# A nanobody against a radical SAM protein, mutation by mutation

Our target was a radical SAM protein from Thermotogota, or possibly a single domain of it. The site on it combined a helical stretch, where nonpolar side chains lay beside charged ones, with neighbouring loops that presented a leucine, a glutamate and a phenylalanine.

Target sequence: MVFVDPSGTIPISLTGKFCHMNCAHCGGHYLSHMKTLREMDQLAKEGRRSFLISGGLEEDFLVPFRKHLHQLRYLKETYELSYNFHVGFPQSPVIELEGLADVVSFDFFADPKVMEAVYGFSVEPTKLLDAIARTRVVAVPHITVGILEGHISHEYEALKMLSERFNVVVLNVFVPTPGTKFSQALPPDLLQVKELFSYAAENFEHVILGCMQPRGEYRRSLQQSVKDFVSVIVKPVFKVDFDFKGCCALWLAKSKVEVVKHVR

The binder was a nanobody of 118 residues, numbered here sequentially along its chain rather than by an antibody convention.

Starting sequence: EVQLVESGGGLVQPGGSLTLSCAASGFEFEIVIMAWYRQAPGKKRELVAAISLLGRTQYMDSVKGRFTISRDNAKNSVYLQMNSLRAEDTAVYYCARLILGTGRPLSWGQGTLVTVSS

Predicted starting complex, target first:
């Protein structure tokens, strides 16, 4: 069992607080806690080395990272930085990230109707998977369990589709967002979550409990319920030494774990 | 194509009742948040009531106890029962679907006029 402290990776928004697509990926809450590219330059000079590159999506379903490639490459080479790119939903290979990204993280929805309900837009899931598969990067799929107001919907189908191509998966557990009109949403039922993690453990070599986990007694019960099904716990609620300080995707990219994806 | 079609508006006396209906098509109705907004002349559009995919409801303070939002997933419809109507409830009422992650409106209907007048 590996324990991860994600505070070692600094989240960067390439778009500041702006999100053109007005979606949950870039909802103001997440972007408001991110540093800017200018701040990243200073943090690298101060010795920080691990960064999550993200931001608000544009109409091509991507963070506009292409206009920043020169700066990102310069900083990576100058300071030997590690990058996790979480830049949306590519519809074609993102070859510009080859040799730049240490890992690419992406959220996955098996059902475009669910994605539209959550984000206000959708992409074809197989087109996304093909784009990722044809890009020569380490890629790590993420699923948010219970993203429909705590209800299990597409998650089993997403695991099935991902298991055909990937040996690892990050499972985040839905957190009702504070300050929204529907902040009364409940986290998903723990028995249903446990069953989903058990299914994932039967189909993936490595299952990771990601950094999104409801707080309080729920988080403790969650970690206890799924500990036998996961290789990695991010943000353990019990007192332990961390095996890695950084995001779990960078741990995968830098570990002895072989991260596999299949081109069809 | 997404369509939201409101009906049931009209002229009613203070203290009266109306039921608004919204027929939805072009999306997976049962997994989205539905809402009613209203816009009085010269004012900004405001949230009146919302109902989640699990049936949880929220209301603006001035309509609590007088208005009831409901949904019928089999008919792809959302309703607003308006009781004890007041002059200040006069507005164009809009049906909307909301983005689950942010609660912001994604699509609107054309609206139905409610006039509360003696």
């Amino acid at each position: 069992m590996v324990f991860v402290d994600p505070s070692g990776t600094i989240p960067i928004s390439l778009t500041g607080k702006f999100c053109h697509m007005n979606c949950a990926h870039c909802g103001g809450h997440y972007l408001s806690h991110m540093k800017t590219l200018r701040e990243m330059d200073q943090l690298a000079k101060e010795g920080r080395r691990s960064f999550l590159i993200s931001g608000g999506l544009e109409e091509d379903f991507l963070v506009p990272f292409r206009k920043h490639l020169h700066q990102l490459r310069y900083l990576k080479e100058t300071y030997e930085l590690s990058y996790n790119f979480h830049v949306g939903f590519p519809q074609s290979p993102v070859i510009e990230l080859e040799g730049l990204a240490d890992v690419v993280s992406f959220d996955f929805f098996a059902d475009p109707k669910v994605m539209e309900a959550v984000y206000g837009f959708s992409v074809e899931p197989t087109k996304l998977l093909d784009a990722i598969a044809r890009t020569r990067v380490v890629a790590v799929p993420h699923i948010t369990v219970g993203i429909l107001e705590g209800h299990i919907s597409h998650e089993y189908e997403a695991l099935k589709m991902l298991s055909e191509r990937f040996n690892v998966v990050v499972l985040n557990v839905f957190v009702p967002t504070p300050g929204t009109k529907f902040s009364q949403a409940l986290p998903p039922d723990l028995l249903q979550v446990k069953e989903l993690f058990s299914y994932a453990a039967e189909n993936f070599e490595h299952v990771i409990l990601g950094c999104m986990q409801p707080r309080g007694e729920y988080r403790r019960s969650l970690q206890q319920s799924v500990k036998d099904f996961v290789s990695v716990i991010v943000k353990p609620v019990f007192k332990v030494d961390f095996d890695f300080k950084g995001c779990c995707a960078l741990w995968l990219a830098k570990s002895k774990v072989e991260v596999v994806k299949h081109v069809r | 194509e997404v369509q939201l079609v409101e009906s049931g508006g009209g002229l009613v006396q203070p203290g009266g009742s109306l039921t608004l209906s919204c027929a939805a098509s072009g999306f997976e109705f049962e997994i989205v948040i539905m809402a009613w907004y209203r816009q009085a002349p010269g004012k900004k559009r405001e949230l009146v009531a919302a109902i989640s995919l699990l049936g949880r409801t929220q209301y603006m303070d001035s309509v609590k106890g007088r208005f009831t939002i409901s949904r019928d997933n089999a008919k792809n419809s959302v309703y607003l029962q308006m009781n004890s109507l007041r002059a200040e409830d006069t507005a164009v009422y809009y049906c909307a679907r909301l983005i689950l992650g942010t609660g912001r409106p994604l699509s609107w209907g054309q609206g139905t006029l409610v006039t509360v007048s003696s």

Every structure and every change in binding that follows was predicted by computation, and none was measured.

Let us begin with how the nanobody sat. Its CDR3 loop ran along the helix, where binder Leu100 and Gly101 made backbone hydrogen bonds to target Ala117 and Val118, and binder Arg97 formed a salt bridge with target Glu116. In CDR1, Ile31 leaned against the same helix, while Ile33 met target Phe182. CDR2 gathered around target Glu149.

## L100I

The L100I variant's engagement with the target was predicted to fade relative to the start. Leu100, in CDR3, had rested against target Val118 and Leu148 while its backbone bonded to Ala117. With isoleucine, the binder could not be placed reliably. The two residues are equally large, but isoleucine branches right beside the backbone, so shape may have mattered here. Leucine stayed.

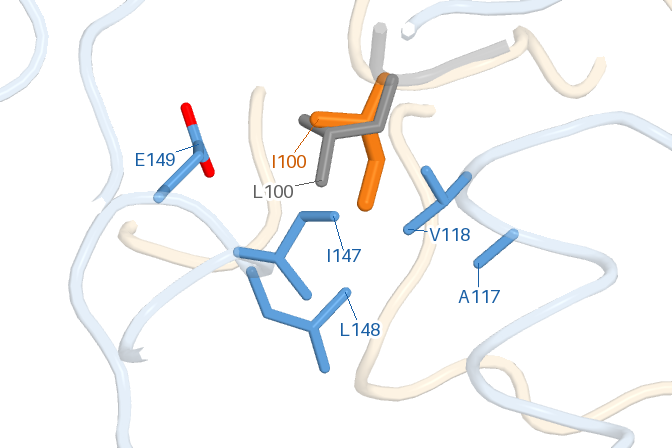
Binder mutation L100I near target Ala117, Val118 and Leu148, with the old side chain in gray, the new one in orange and the target's residues in blue. The close-ups each come from a single predicted structure, whose polar contacts are dashed; the discussion ignores those that don't recur across predictions.

## Q58E

The bottom line on Q58E was predicted binding essentially unaffected. Gln58, in CDR2, had touched target Lys181 and hydrogen-bonded to its backbone. Glutamate lay against target Phe182 instead. Nearby, binder Arg56 gave up its salt bridge with target Glu149 and gained a hydrogen bond to the backbone of target Gln184. These exchanges may have roughly cancelled, and the start remained the best design so far.

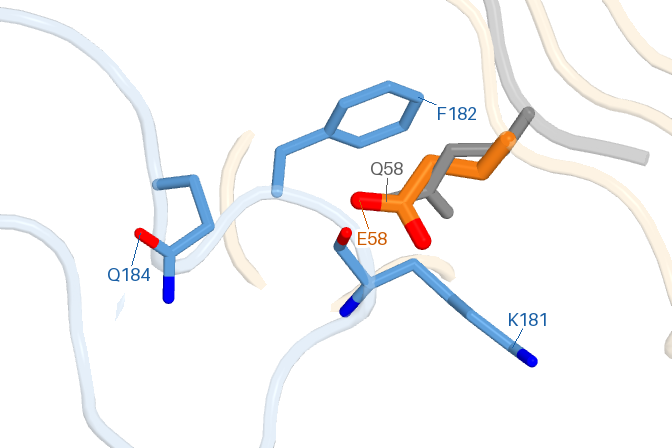
Binder mutation Q58E beside target Lys181, Phe182 and Gln184.

## I33R+Q58E

The I33R+Q58E pair severely compromised predicted affinity for the target. Binder Ile33 had contacted target Phe182, and binder Gln58 target Lys181, but the variant had no dependable bound arrangement. Since Q58E alone had changed little, suspicion fell on I33R, although it was never tried by itself. A long, charged side chain probably fitted poorly where a compact, nonpolar one had met the ring. Neither mutation was kept.

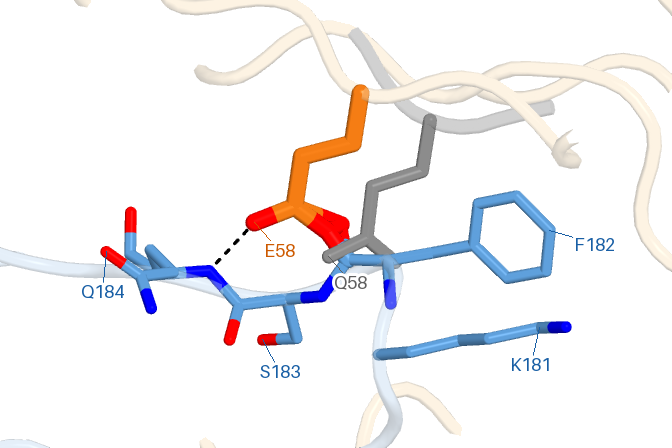
The Q58E mutation of this pair, with target Lys181, Phe182, Ser183 and Gln184.

## L100F

With L100F, the modelled binder appeared to bind the target less tightly. As with isoleucine, no trustworthy placement replaced leucine's fit against target Val118 and Leu148. An isomer and a larger aromatic residue had now both fallen short, which suggested that being hydrophobic was not enough and that this spot suited leucine's particular outline. Leu100 was retained.

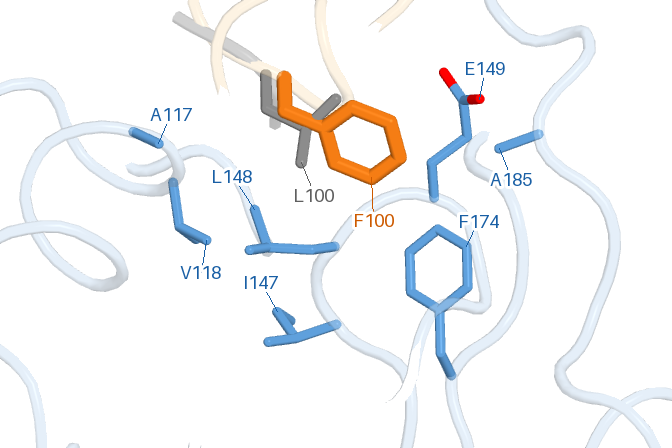
Binder mutation L100F among target Val118, Ile147, Leu148 and Phe174.

## R56F

The R56F variant's hold on the target was expected to weaken. Arg56, in CDR2, had paired with target Glu149 and lain against target Leu186; with phenylalanine, the binder's position became uncertain. It is tempting to blame the missing salt bridge, but recall that Q58E had lost it at no evident cost. There, arginine had found another polar partner, so its flexibility and hydrogen bonding may have been what the ring could not replace. The start was still the best design so far.

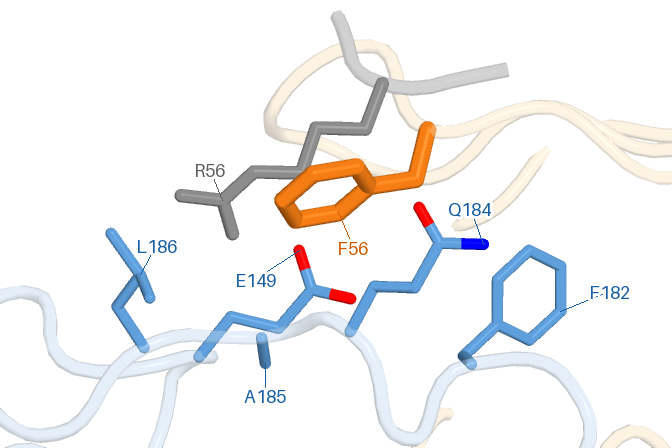
Binder mutation R56F near target Glu149, Gln184 and Leu186.

## L54K+L106T

For L54K+L106T, the verdict was little change in computed binding. In CDR2, Leu54 had simply touched target Glu149. Lysine kept that contact, added hydrogen bonding to the same residue and reached target His151. In CDR3, Leu106 had rested on target Gly120, whereas threonine made no lasting contact. A gain may have offset a loss, or neither may have mattered much. The pair was not carried forward.

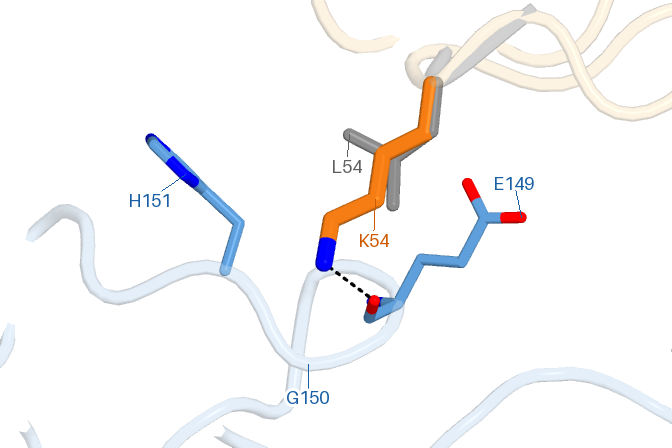
Binder mutation L54K alongside target Glu149, Gly150 and His151.

## E28V+G101D

The E28V+G101D pair boosted predicted affinity for the target. In CDR1, valine touched target Lys113, as glutamate had. In CDR3, aspartate preserved glycine's backbone hydrogen bond to target Val118 and added packing against Val118 and Tyr119. Elsewhere, binder Leu54 reached target His151, and binder Leu53 lost its backbone hydrogen bond to target Glu149.

Glycine has no side chain, so filling the space at position 101 was a plausible source of the gain. Because the mutations arrived together, however, we cannot credit either alone. This variant became the best design so far.

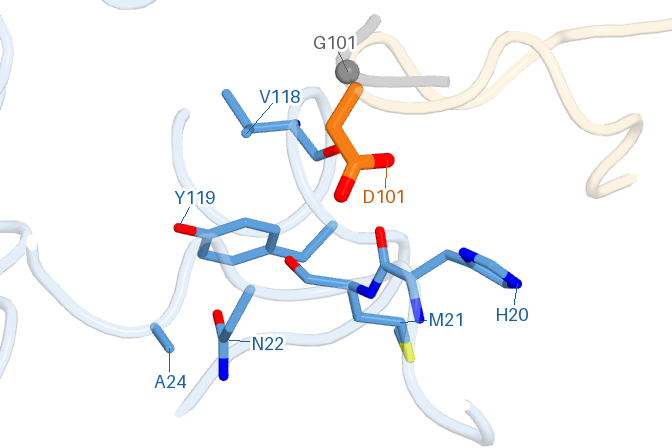
Binder mutation G101D with target Asn22, Ala24, Val118 and Tyr119.

## V32N

With V32N added to that design, the binder appeared to grip the target more tightly in the prediction. Val32, in CDR1, had only grazed target Ala117, and asparagine made fuller contact with it. Binder Leu53 recovered its backbone hydrogen bond to target Glu149, and binder Asp101 gained a hydrogen bond to the backbone of target Ala24, while binder Leu54 let go of target His151.

With changes spread across the binding loops, the benefit may have come partly from a small shift in how the nanobody sat. Asn32 joined Val28 and Asp101 in the best design so far.

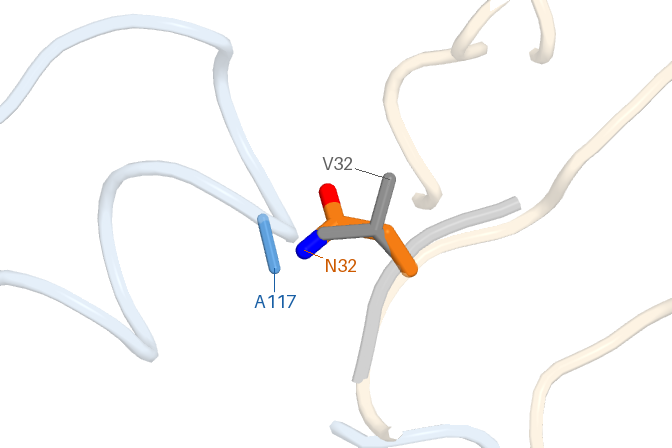
Binder mutation V32N next to target Ala117.

## D101L

The D101L variant's engagement with the target was predicted to intensify. Leucine gave up aspartate's hydrogen bond and packing with target Ala24, yet kept the backbone bond to target Val118 and the contacts with Val118 and Tyr119.

The contacts alone did not explain the gain, but chemistry offered a reading. Pressing a carboxylate against a largely nonpolar surface strips it of water at a cost, whereas burying leucine there is favorable. That advantage may have outweighed the lost hydrogen bond. Leu101 was carried forward with Val28 and Asn32.

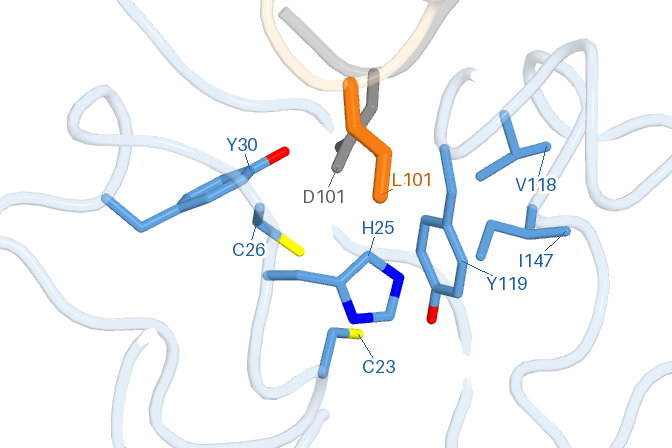
Binder mutation D101L near target Tyr30, Val118, Tyr119 and Ile147.

## I99Y

The bottom line on I99Y was much poorer predicted binding. Ile99, in CDR3, had sat against target Tyr119 and Gly120; tyrosine touched Tyr119 and Ala24 instead. Other contacts appeared too, including a hydrogen bond from binder Arg104 to the backbone of target Gly27.

But binder Leu101 lost both its backbone bond to target Val118 and its contact with Tyr119, and binder Ile31 parted from target Leu148. The larger ring probably pushed CDR3 out of register with the helix, a loss the new contacts did not repay. Isoleucine stayed.

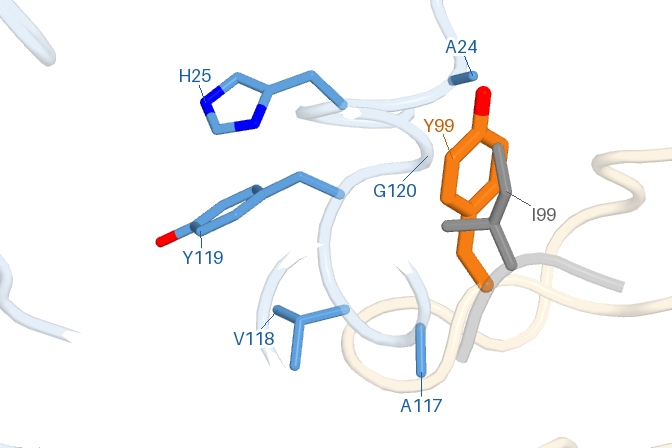
Binder mutation I99Y with target Ala24, Val118, Tyr119 and Gly120.

## T102E

The T102E mutation sharply compromised computed affinity for the target. Thr102, in CDR3, had made no persistent contact, and the variant could not be positioned with confidence, so contacts offered no explanation. Threonine may have helped shape the loop, or a longer side chain may have lacked room. The mutation was dropped.

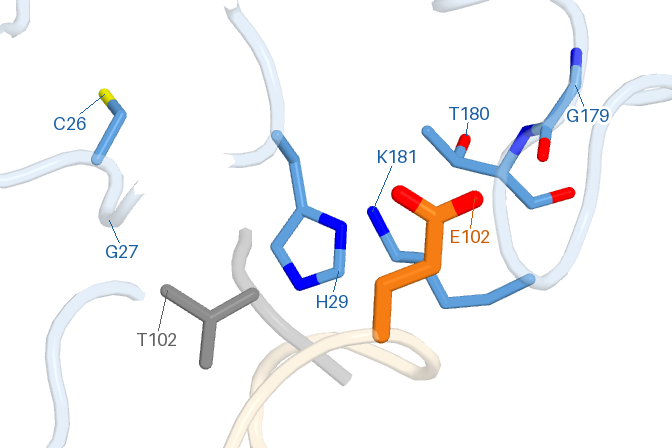
Binder mutation T102E, overlaid on the earlier design's pose, near target Cys26, Gly27, Thr180 and Lys181.

## L106N

With L106N, the modelled binder appeared to bind about as tightly as the best design so far. Leu106, in CDR3, had rested on target Gly120, which asparagine only brushed. Together with the earlier pair containing L106T, this suggested that the contact contributed little. Leucine remained in place.

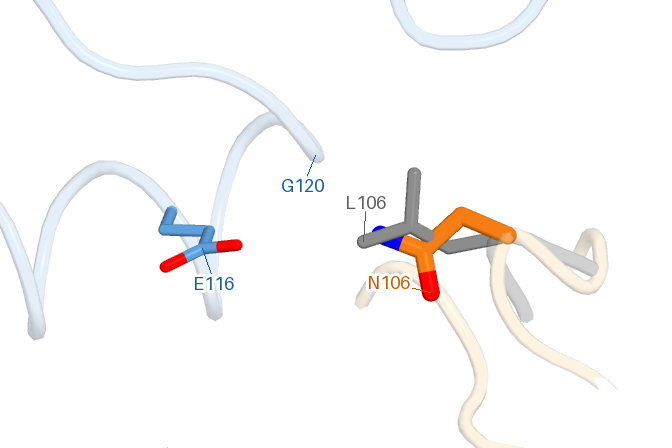
Binder mutation L106N beside target Glu116 and Gly120.

## T102F

The T102F variant's engagement with the target was expected to fall steeply. Again, binder Thr102 had no steady contact to lose, and again no reliable complex emerged. A charged replacement and an aromatic one had fared alike, so size or loop conformation seemed a likelier cause than charge alone. Threonine was kept.

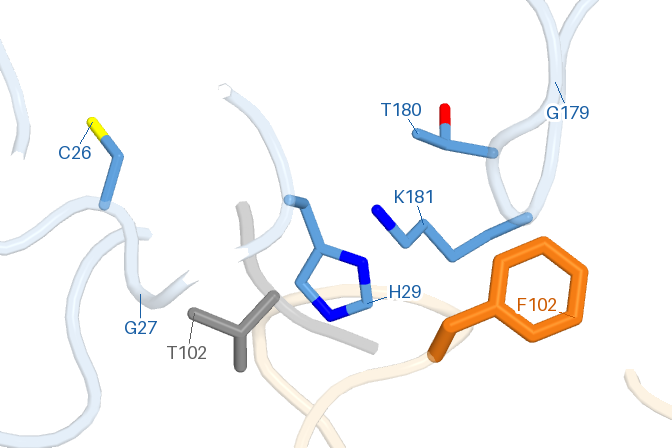
Binder mutation T102F, overlaid on the earlier design's pose, near target Cys26, Gly27, His29 and Lys181.

## L53G+G103Q

For L53G+G103Q, the verdict was far poorer predicted binding. Leu53, in CDR2, had lain against target Leu148 and Glu149, with its backbone bonded to the latter. Gly103, in CDR3, had just skimmed target Lys181. The variant's placement was too uncertain to give new contacts.

Glycine at position 53 would remove nonpolar packing and loosen CDR2, while glutamine at 103 could crowd or strain CDR3. Either or both may have been responsible, and neither was kept.

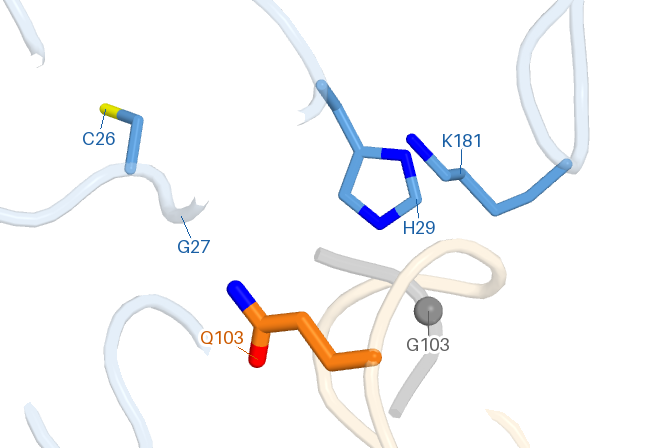
Binder mutation G103Q, overlaid on the earlier design's pose, with target Cys26, Gly27, His29 and Lys181.

## E28V+V32N+G101L

The best design overall carried E28V+V32N+G101L, with position 101 having passed through aspartate. Its predicted binding was far better than that of the start, although confidence in the modelled interface was only moderate.

Final sequence: EVQLVESGGGLVQPGGSLTLSCAASGFVFEINIMAWYRQAPGKKRELVAAISLLGRTQYMDSVKGRFTISRDNAKNSVYLQMNSLRAEDTAVYYCARLILLTGRPLSWGQGTLVTVSS

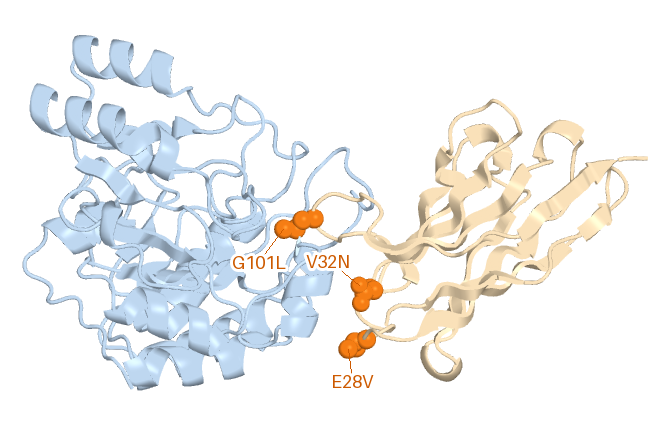
The whole final complex, with the target in pale blue, the binder in pale orange and the side chains that differ from the start as orange spheres.

So what did this target want from a binder? Along the helix, the predictions favored a CDR3 whose backbone bonded to target Ala117 and Val118 and whose side chains were aliphatic and well fitted: Ile99, Leu100 and Leu101. In CDR1, they favored Asn32 against target Ala117 and, probably, a compact nonpolar residue at 33 against target Phe182. Binder Val28 was never assessed alone, and binder Ile31 and Arg97 contacted the helix but were never varied.

Around target Leu148 and Glu149, the favored design kept binder Leu53 for packing, Ser52 for hydrogen bonding and a flexible, polar Arg56. Binder positions 54, 58 and 106 seemed more forgiving.

The predictions argued against reshaping binder Leu100, putting aromatic rings at 56 or 99, and enlarging Thr102, even though it made no steady contact. They also disfavored the variants carrying arginine at 33, or glycine at 53 together with glutamine at 103. Above all, they favored covering the nonpolar surface of the helix while leaving the backbone pairing intact.